# Nanobody variants at the surface of an excisionase family DNA-binding protein

Target, an excisionase family DNA-binding protein from Actinomycetes: MPTSEHSQNDLLSVSQAAALVGVSLDTIRRWDNDGRIQSVRTPTGHRRFRRGDVEALLQPSPAAPADTTAVSA

Starting nanobody (VHH): EVQLVESGGGLVQPGGSLRLSCVGSGRTLSNHIVGWYRQAPGQEPEFLARITTTGITFYADSVKGRFTISRDLAKSTVYLQMDYLKPEDTAVYYCNALDVDRYERAWGQGTQVTVSS

A model of the two together, with the target as the first chain:
Amino acid sequence: MPTSEHSQNDLLSVSQAAALVGVSLDTIRRWDNDGRIQSVRTPTGHRRFRRGDVEALLQPSPAAPADTTAVSA
Amino acid sequence: EVQLVESGGGLVQPGGSLRLSCVGSGRTLSNHIVGWYRQAPGQEPEFLARITTTGITFYADSVKGRFTISRDLAKSTVYLQMDYLKPEDTAVYYCNALDVDRYERAWGQGTQVTVSS
């Protein structure tokens, strides 16, 4: 199977997400509680995080303004 | 608020070395993920290296083995040691700090690195 690469859709536990980012478990939980990252719950109620969402927290926006169109209210 | 000031840039010949410093003021850097980025004219910013709040380091493939990130929290300073510099390393180098509790980023003003024979 050639698809052994980590997928952006892989689901990580709190501890896996914390290790990936290099912060405490409490920091990951706080980011979830504050809406910084979206979690899903397992059938047993445990938090899981999409790998791609966790990695995006570490990236400043790399693009210059992708669009110069004014934002309308 | 943390303010960041980069220093240590300059003109160096190919194969040379430089050490960049990123000094934080206002707050310690112990609660920040600190990274180094560079931007050459007409290009998007490029991630180079990052050191996390727990001291774990990450490197872009383009600089792995040549650049080393480190920190001295007592001095509120993060360093980028750059060895075996090449002309394509010419750029403005920026540090960035993400406060993991406040969700705030700060950027330094940048320091110019020029690698030319």
């Amino acid at each position: 199977m050639p698809t052994s690469e980590h997928s952006q859709n892989d689901l990580l536990s709190v501890s896996q997400a914390a290790a990936l980012v290099g912060v405490s478990l409490d920091t990951i939980r706080r980011w979830d509680n504050d809406g910084r990252i979206q979690s899903v719950r397992t059938p047993t109620g445990h938090r899981r995080f999409r790998r791609g969402d966790v990695e995006a927290l570490l990236q400043p926006s790399p693009a210059a303004p992708a669009d110069t169109t004014a934002v309308s209210a | 608020e943390v303010q960041l000031v980069e220093s240590g840039g300059g003109l160096v010949q190919p194969g040379g070395s430089l050490r960049l410093s990123c000094v934080g003021s206002g707050r310690t850097l112990s609660n920040h993920i600190v990274g180094w980025y560079r931007q050459a004219p007409g290009q998007e910013p490029e991630f180079l290296a990052r050191i996390t709040t727990t001291g774990i380091t990450f490197y872009a493939d383009s600089v792995k083995g040549r650049f080393t990130i480190s920190r001295d929290l007592a001095k509120s300073t993060v360093y980028l040691q750059m060895d075996y510099l090449k002309p394509e390393d010419t750029a403005v180098y920026y540090c960035n700090a993400l406060d993991v509790d406040r969700y705030e980023r700060a950027w330094g003003q940048g320091t110019q690195v020029t690698v030319s024979s």

The target site comprises helical residues Ala19 to Val21, Thr27, Arg30, Trp31, Leu57 and Leu58, and loop residues Gly22, Val23, Arg36, Gln59 and Pro60. The nanobody's CDR2 loop lies against target Leu20 to Gly22, CDR3 reaches from target Trp31 to Pro60, and framework residues Tyr37 and Trp107 also rest on that proline. Both chains are numbered sequentially, without an antibody numbering scheme.

All structures and effects on binding come from computational prediction, and none is measured. Every mutation is in the nanobody, and each variant is built on and compared with the reference, the best design up to that point.

## Contacts across the three CDR loops

With p.Thr52Lys and p.Arg105Lys together, predicted affinity falls. In the reference, Thr52 sits against target Val21 and Gly22 and hydrogen bonds to the Gly22 backbone. Arg105 bonds to the backbone of target Leu57 and Leu58 and lies against Pro60. Lysine is much longer than threonine and offers fewer hydrogen-bonding options than arginine, so either change could be responsible, but the variant cannot be placed reliably on the target.

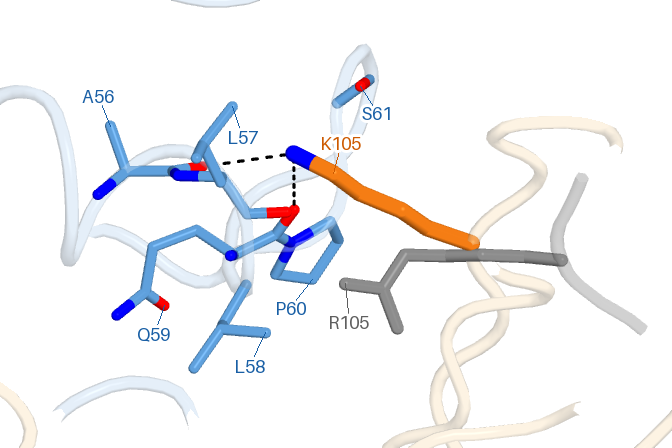
The p.Arg105Lys mutation near target Leu57, Leu58 and Pro60, with the old side chain in gray, the new one in orange and target residues in blue. Throughout, dashed lines are the polar contacts of just the one model drawn; the text goes by what most predictions agree on, which may be fewer bonds.

Predicted affinity also falls for p.Thr53Tyr with p.Val100Tyr. Thr53 normally bonds to the target Gly22 backbone, while Val100 nestles against target Thr27 and Trp31, bonding to the latter through its own backbone. Two large rings may not fit these close approaches, although the variant's pose is too uncertain to confirm this.

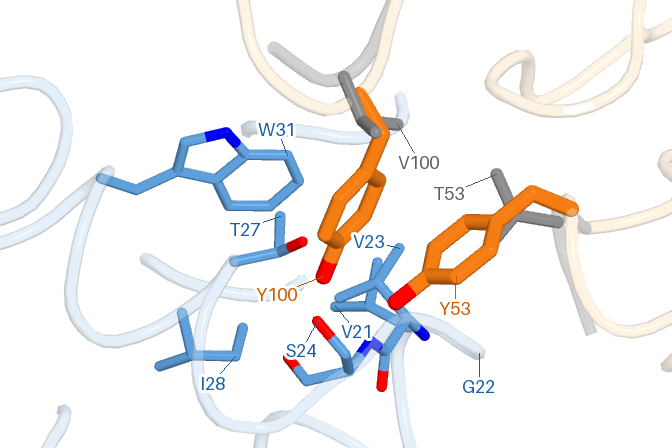
The p.Thr53Tyr and p.Val100Tyr mutations, overlaid on the reference pose, near target Gly22, Thr27 and Trp31.

Combining p.Tyr103Gln and p.Arg105Trp lowers predicted affinity. The pair removes a ring that lies against target Trp31 and Arg36, along with the arginine that bonds to the target Leu57 and Leu58 backbone. No dependable pose emerges, and the two effects cannot be separated here.

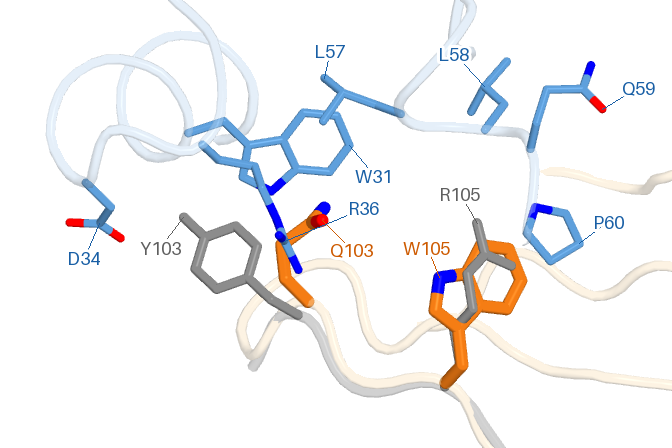
The p.Tyr103Gln and p.Arg105Trp mutations, overlaid on the reference pose, near target Trp31, Arg36 and Leu57 to Pro60.

On its own, p.Thr52Met produces a fall in predicted affinity. Methionine lacks the hydroxyl that bonds to target Gly22, and the pose is again unresolved. Both long replacements at position 52 have now fared poorly, suggesting that a compact residue suits the space beside target Val21 and Gly22.

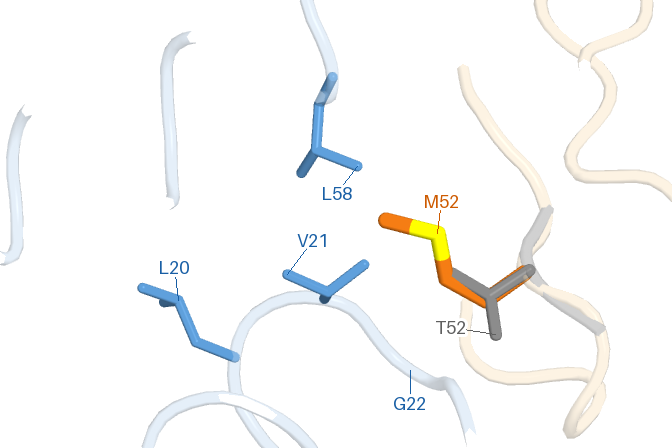
The p.Thr52Met mutation, overlaid on the reference pose, near target Val21 and Gly22.

For p.Ile33Val with p.Leu98Arg, predicted affinity falls. The first shortens a CDR1 side chain that rests on target Val23, and the second puts a charge where leucine grazes target Leu57. Either could weaken a nonpolar contact, but there is no reliable pose to inspect. The starting design remains the reference.

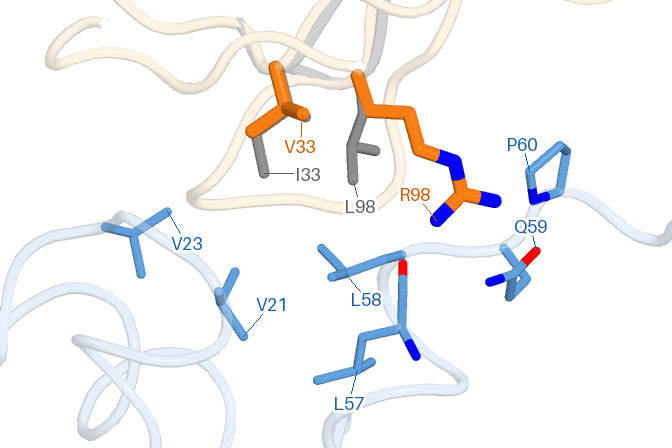
The p.Ile33Val and p.Leu98Arg mutations, overlaid on the reference pose, near target Val23 and Leu57.

## CDR3 between target Trp31 and Pro60

The single mutation p.Tyr103Phe leaves predicted affinity about level. Phenylalanine keeps the contacts with target Trp31 and Arg36 and adds one with Leu57. As the pose shifts, Thr54 loses its packing on target Gly22 and Arg105 loses its bond to target Leu58. The ring appears to matter more than the hydroxyl in this setting, and the reference keeps Tyr103.

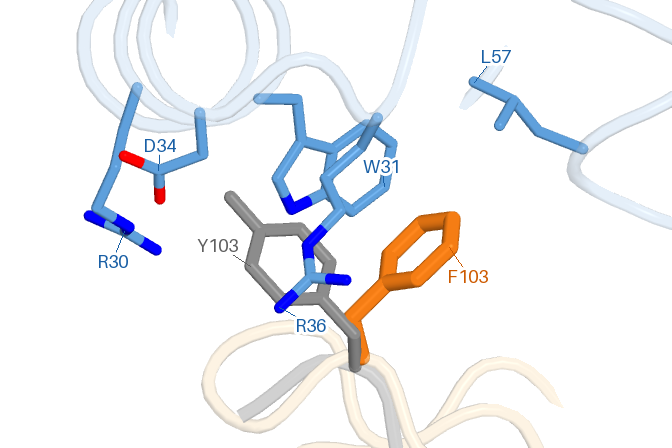
The p.Tyr103Phe mutation beside target Trp31, Arg36 and Leu57.

Predicted affinity rises with p.Arg105Trp alone. The arginine's backbone hydrogen bonds give way to an indole ring lying across target Leu58, Gln59 and Pro60, and the pose adjusts. A broad ring plausibly covers the leucine and proline better than a flexible, charged chain does. This also points to p.Tyr103Gln, alone or through the combination, as the liability in the earlier pair. This variant becomes the reference.

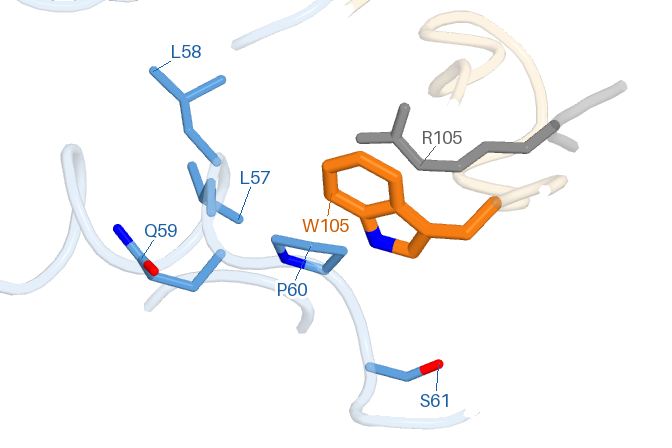
The p.Arg105Trp mutation beside target Leu58, Gln59 and Pro60.

## CDR2 and the surface around target Gly22

Adding p.Thr53Val and p.Glu104Arg raises predicted affinity. Valine resembles threonine in shape but lacks its hydroxyl, and the hydrogen bond to target Gly22 becomes a glancing contact. Position 104 has no consistent target contact with either charge. The pose moves, and Ile33 loses packing on target Val21. These contacts do not explain the gain, and both mutations are carried forward.

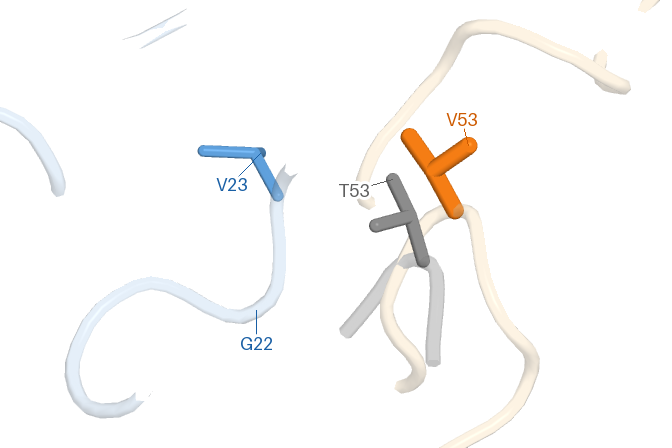
The p.Thr53Val mutation beside target Gly22 and Val23.

The pair p.Arg50Asn and p.Asn96Gln makes predicted affinity fall sharply. Arg50 presses against target Leu58, which the shorter asparagine hardly reaches. Position 96 only brushes target Pro60 before and after, and Thr54 gains a bond to the target Gly22 backbone. Lost coverage of target Leu58 is the likelier cause, though it is not isolated.

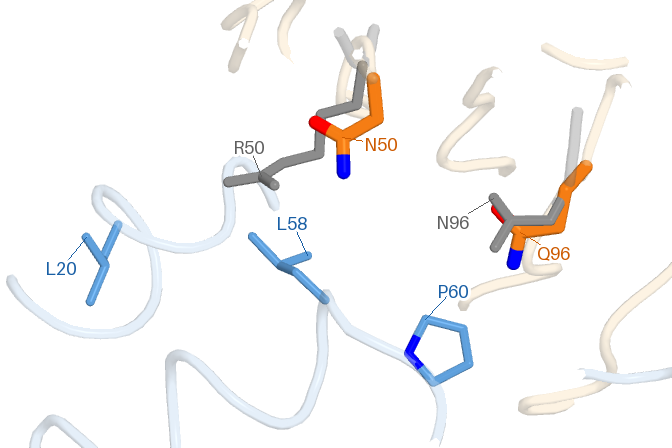
The p.Arg50Asn and p.Asn96Gln mutations near target Leu58 and Pro60.

With p.Ile56Ser and p.Phe58Tyr, predicted affinity rises. Phe58 only skims target Leu20 in the reference, whereas Tyr58, with its added hydroxyl, bonds to the backbone of target Ala19 and Leu20. Position 56 stays without a lasting contact, and Val53 now settles against target Val23. The new bonds may help, but the gain belongs to the pair, which enters the reference.

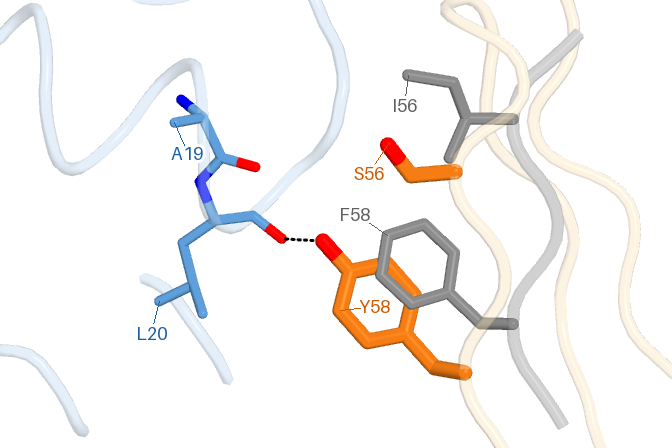
The p.Ile56Ser and p.Phe58Tyr mutations, with target Ala19 and Leu20.

## The flanks and center of the site

A steep fall in predicted affinity follows p.Tyr58Asn with p.Tyr103Asp. Asn58 no longer engages target Ala19 or Leu20. Tyr103, which in this reference contacts target Trp31, Arg36 and Leu57 and bonds to the Leu57 backbone, gives way to an aspartate that reaches only Arg36, forming a salt bridge. In the shifted pose, Trp105 gains contacts with target Gln59 and Ser61, while Thr52 loses target Val21. The salt bridge apparently cannot make up for the loss of two rings.

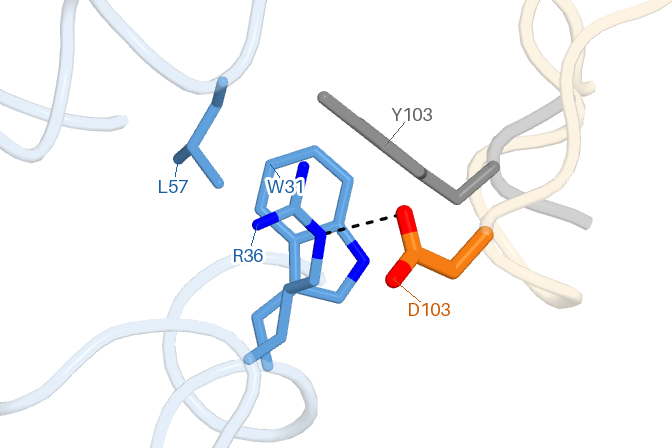
The p.Tyr103Asp mutation near target Trp31, Arg36 and Leu57.

Predicted affinity falls markedly for p.Arg50Val with p.Thr54Ser. Valine keeps only marginal contact with target Leu58. Ser54 still lies against target Gly22, but as the pose shifts, positions 53 and 54 both lose their backbone bonds to it, and Tyr103 parts from target Leu57. New contacts from Phe47 to target Gln59 and from Tyr58 to target Leu58 do not appear to compensate. Both shorter residues tried at position 50 accompany large losses, suggesting that reach matters, although neither is tested alone.

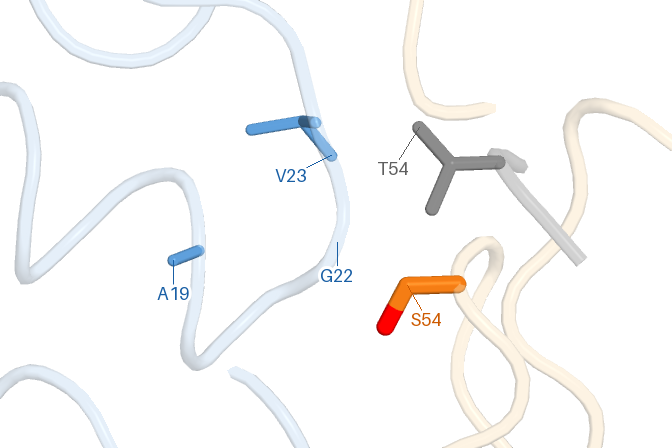
The p.Thr54Ser mutation near target Ala19, Gly22 and Val23.

Introducing p.Tyr58Phe and p.Asp101Glu brings little change in predicted affinity. Position 58 loses its bonds to target Ala19 and Leu20, the salt bridge from Asp101 to target Arg30 dwindles to a faint contact, and Leu98 leaves target Trp31. The contacts do not explain this tolerance, which suggests that neither polar interaction is essential and cautions against crediting Tyr58 for the earlier gain. The reference is unchanged.

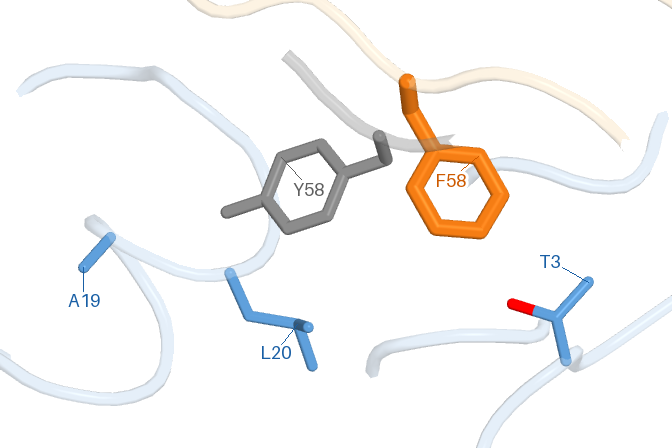
The p.Tyr58Phe mutation near target Ala19 and Leu20.

Together, p.Ile33Pro and p.Thr54Met cause a large fall in predicted affinity. In the reference, Ile33 lightly touches target Val21, Val23 and Leu58, and Thr54 pairs backbone to backbone with target Gly22. Proline could distort CDR1 and methionine could crowd that pairing, but the variant has no trustworthy pose to distinguish these possibilities.

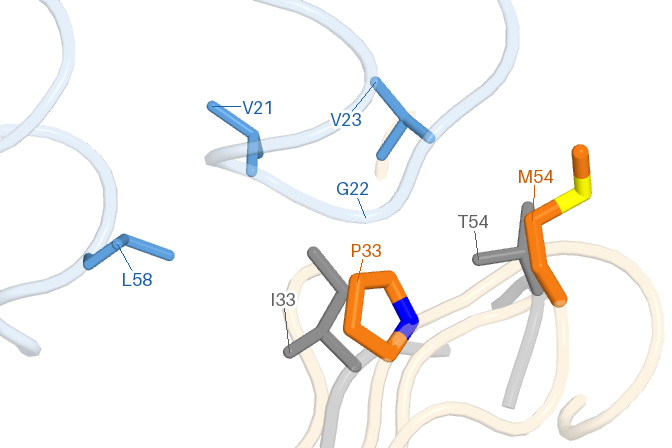
The p.Ile33Pro and p.Thr54Met mutations near target Val21, Gly22, Val23 and Leu58.

With p.Ile33Phe alone, predicted affinity falls steeply. The ring turns isoleucine's light contacts into close packing against target Val21, Val23 and Leu58, and also reaches Gly22. However, Thr52 loses target Val21, and both Val53 and Thr54 lose their backbone bonds to target Gly22. The added bulk probably wedges CDR2 away, costing more than the local packing gains.

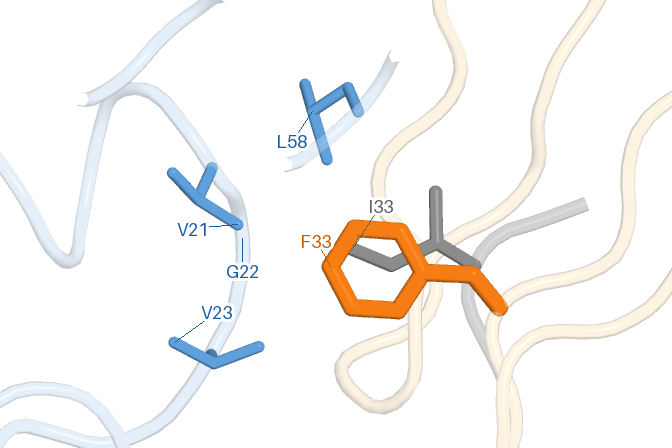
The p.Ile33Phe mutation beside target Val21, Gly22, Val23 and Leu58.

The mutation p.Tyr103Arg greatly lowers predicted affinity. It removes the ring from among target Trp31, Arg36 and Leu57 and may bring a positive charge close to that arginine, though the pose is undetermined. Glutamine, aspartate and arginine at position 103 all appear in poorer variants, while phenylalanine is tolerated, which is consistent with a preference for an aromatic ring.

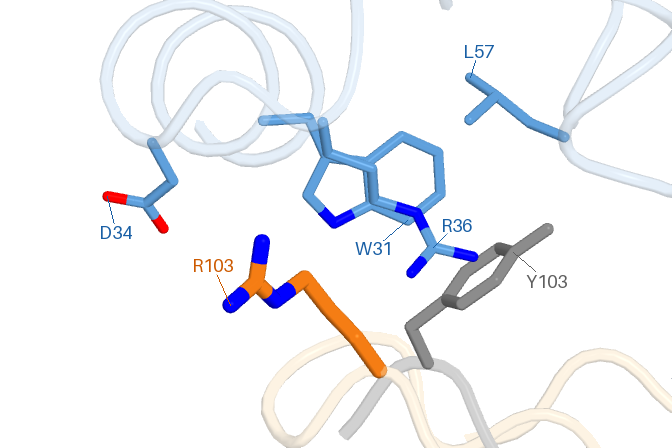
The p.Tyr103Arg mutation near target Trp31, Arg36 and Leu57.

## The interface as a whole

The best design carries p.Thr53Val, p.Ile56Ser, p.Phe58Tyr, p.Glu104Arg and p.Arg105Trp. Its predicted affinity is far above that of the starting nanobody, and its interface is modelled with moderate confidence.

Final nanobody: EVQLVESGGGLVQPGGSLRLSCVGSGRTLSNHIVGWYRQAPGQEPEFLARITVTGSTYYADSVKGRFTISRDLAKSTVYLQMDYLKPEDTAVYYCNALDVDRYRWAWGQGTQVTVSS

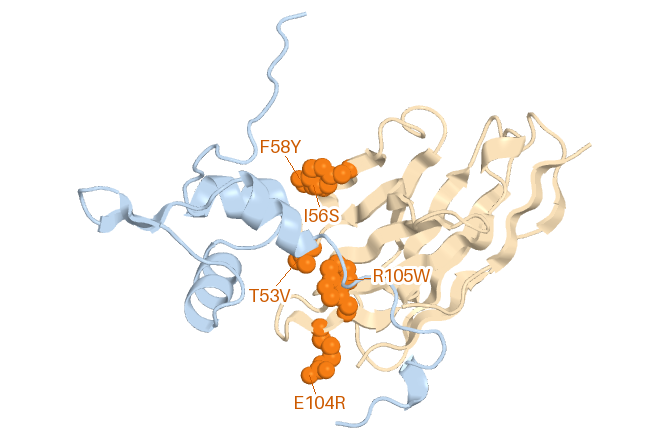
The final complex, with the target in pale blue, the nanobody in pale orange and the side chains that differ from the start as orange spheres.

The predictions favor aromatic cover on two patches of this target. Tryptophan at binder position 105, the only gain traced to a single mutation, covers target Leu58 and Pro60, with Tyr37 and Trp107 also meeting the proline. Tyrosine or phenylalanine at position 103 suits target Trp31, Arg36 and Leu57. Nearby, Leu98 and Val100 pack against target Trp31, and the long Arg50 side chain reaches target Leu58.

Around target Gly22, the predictions favor compact side chains, with Thr52, Val53 and Thr54 allowing backbone pairing and isoleucine retained at position 33. The bonds from Tyr58 to target Ala19 and Leu20, and the salt bridge from Asp101 to target Arg30, look more dispensable. The changes to avoid are added bulk at positions 33 and 52, loss of the ring at 103 and, less certainly because they occur only in pairs, shorter residues at 50 and larger ones at 53, 54 and 100.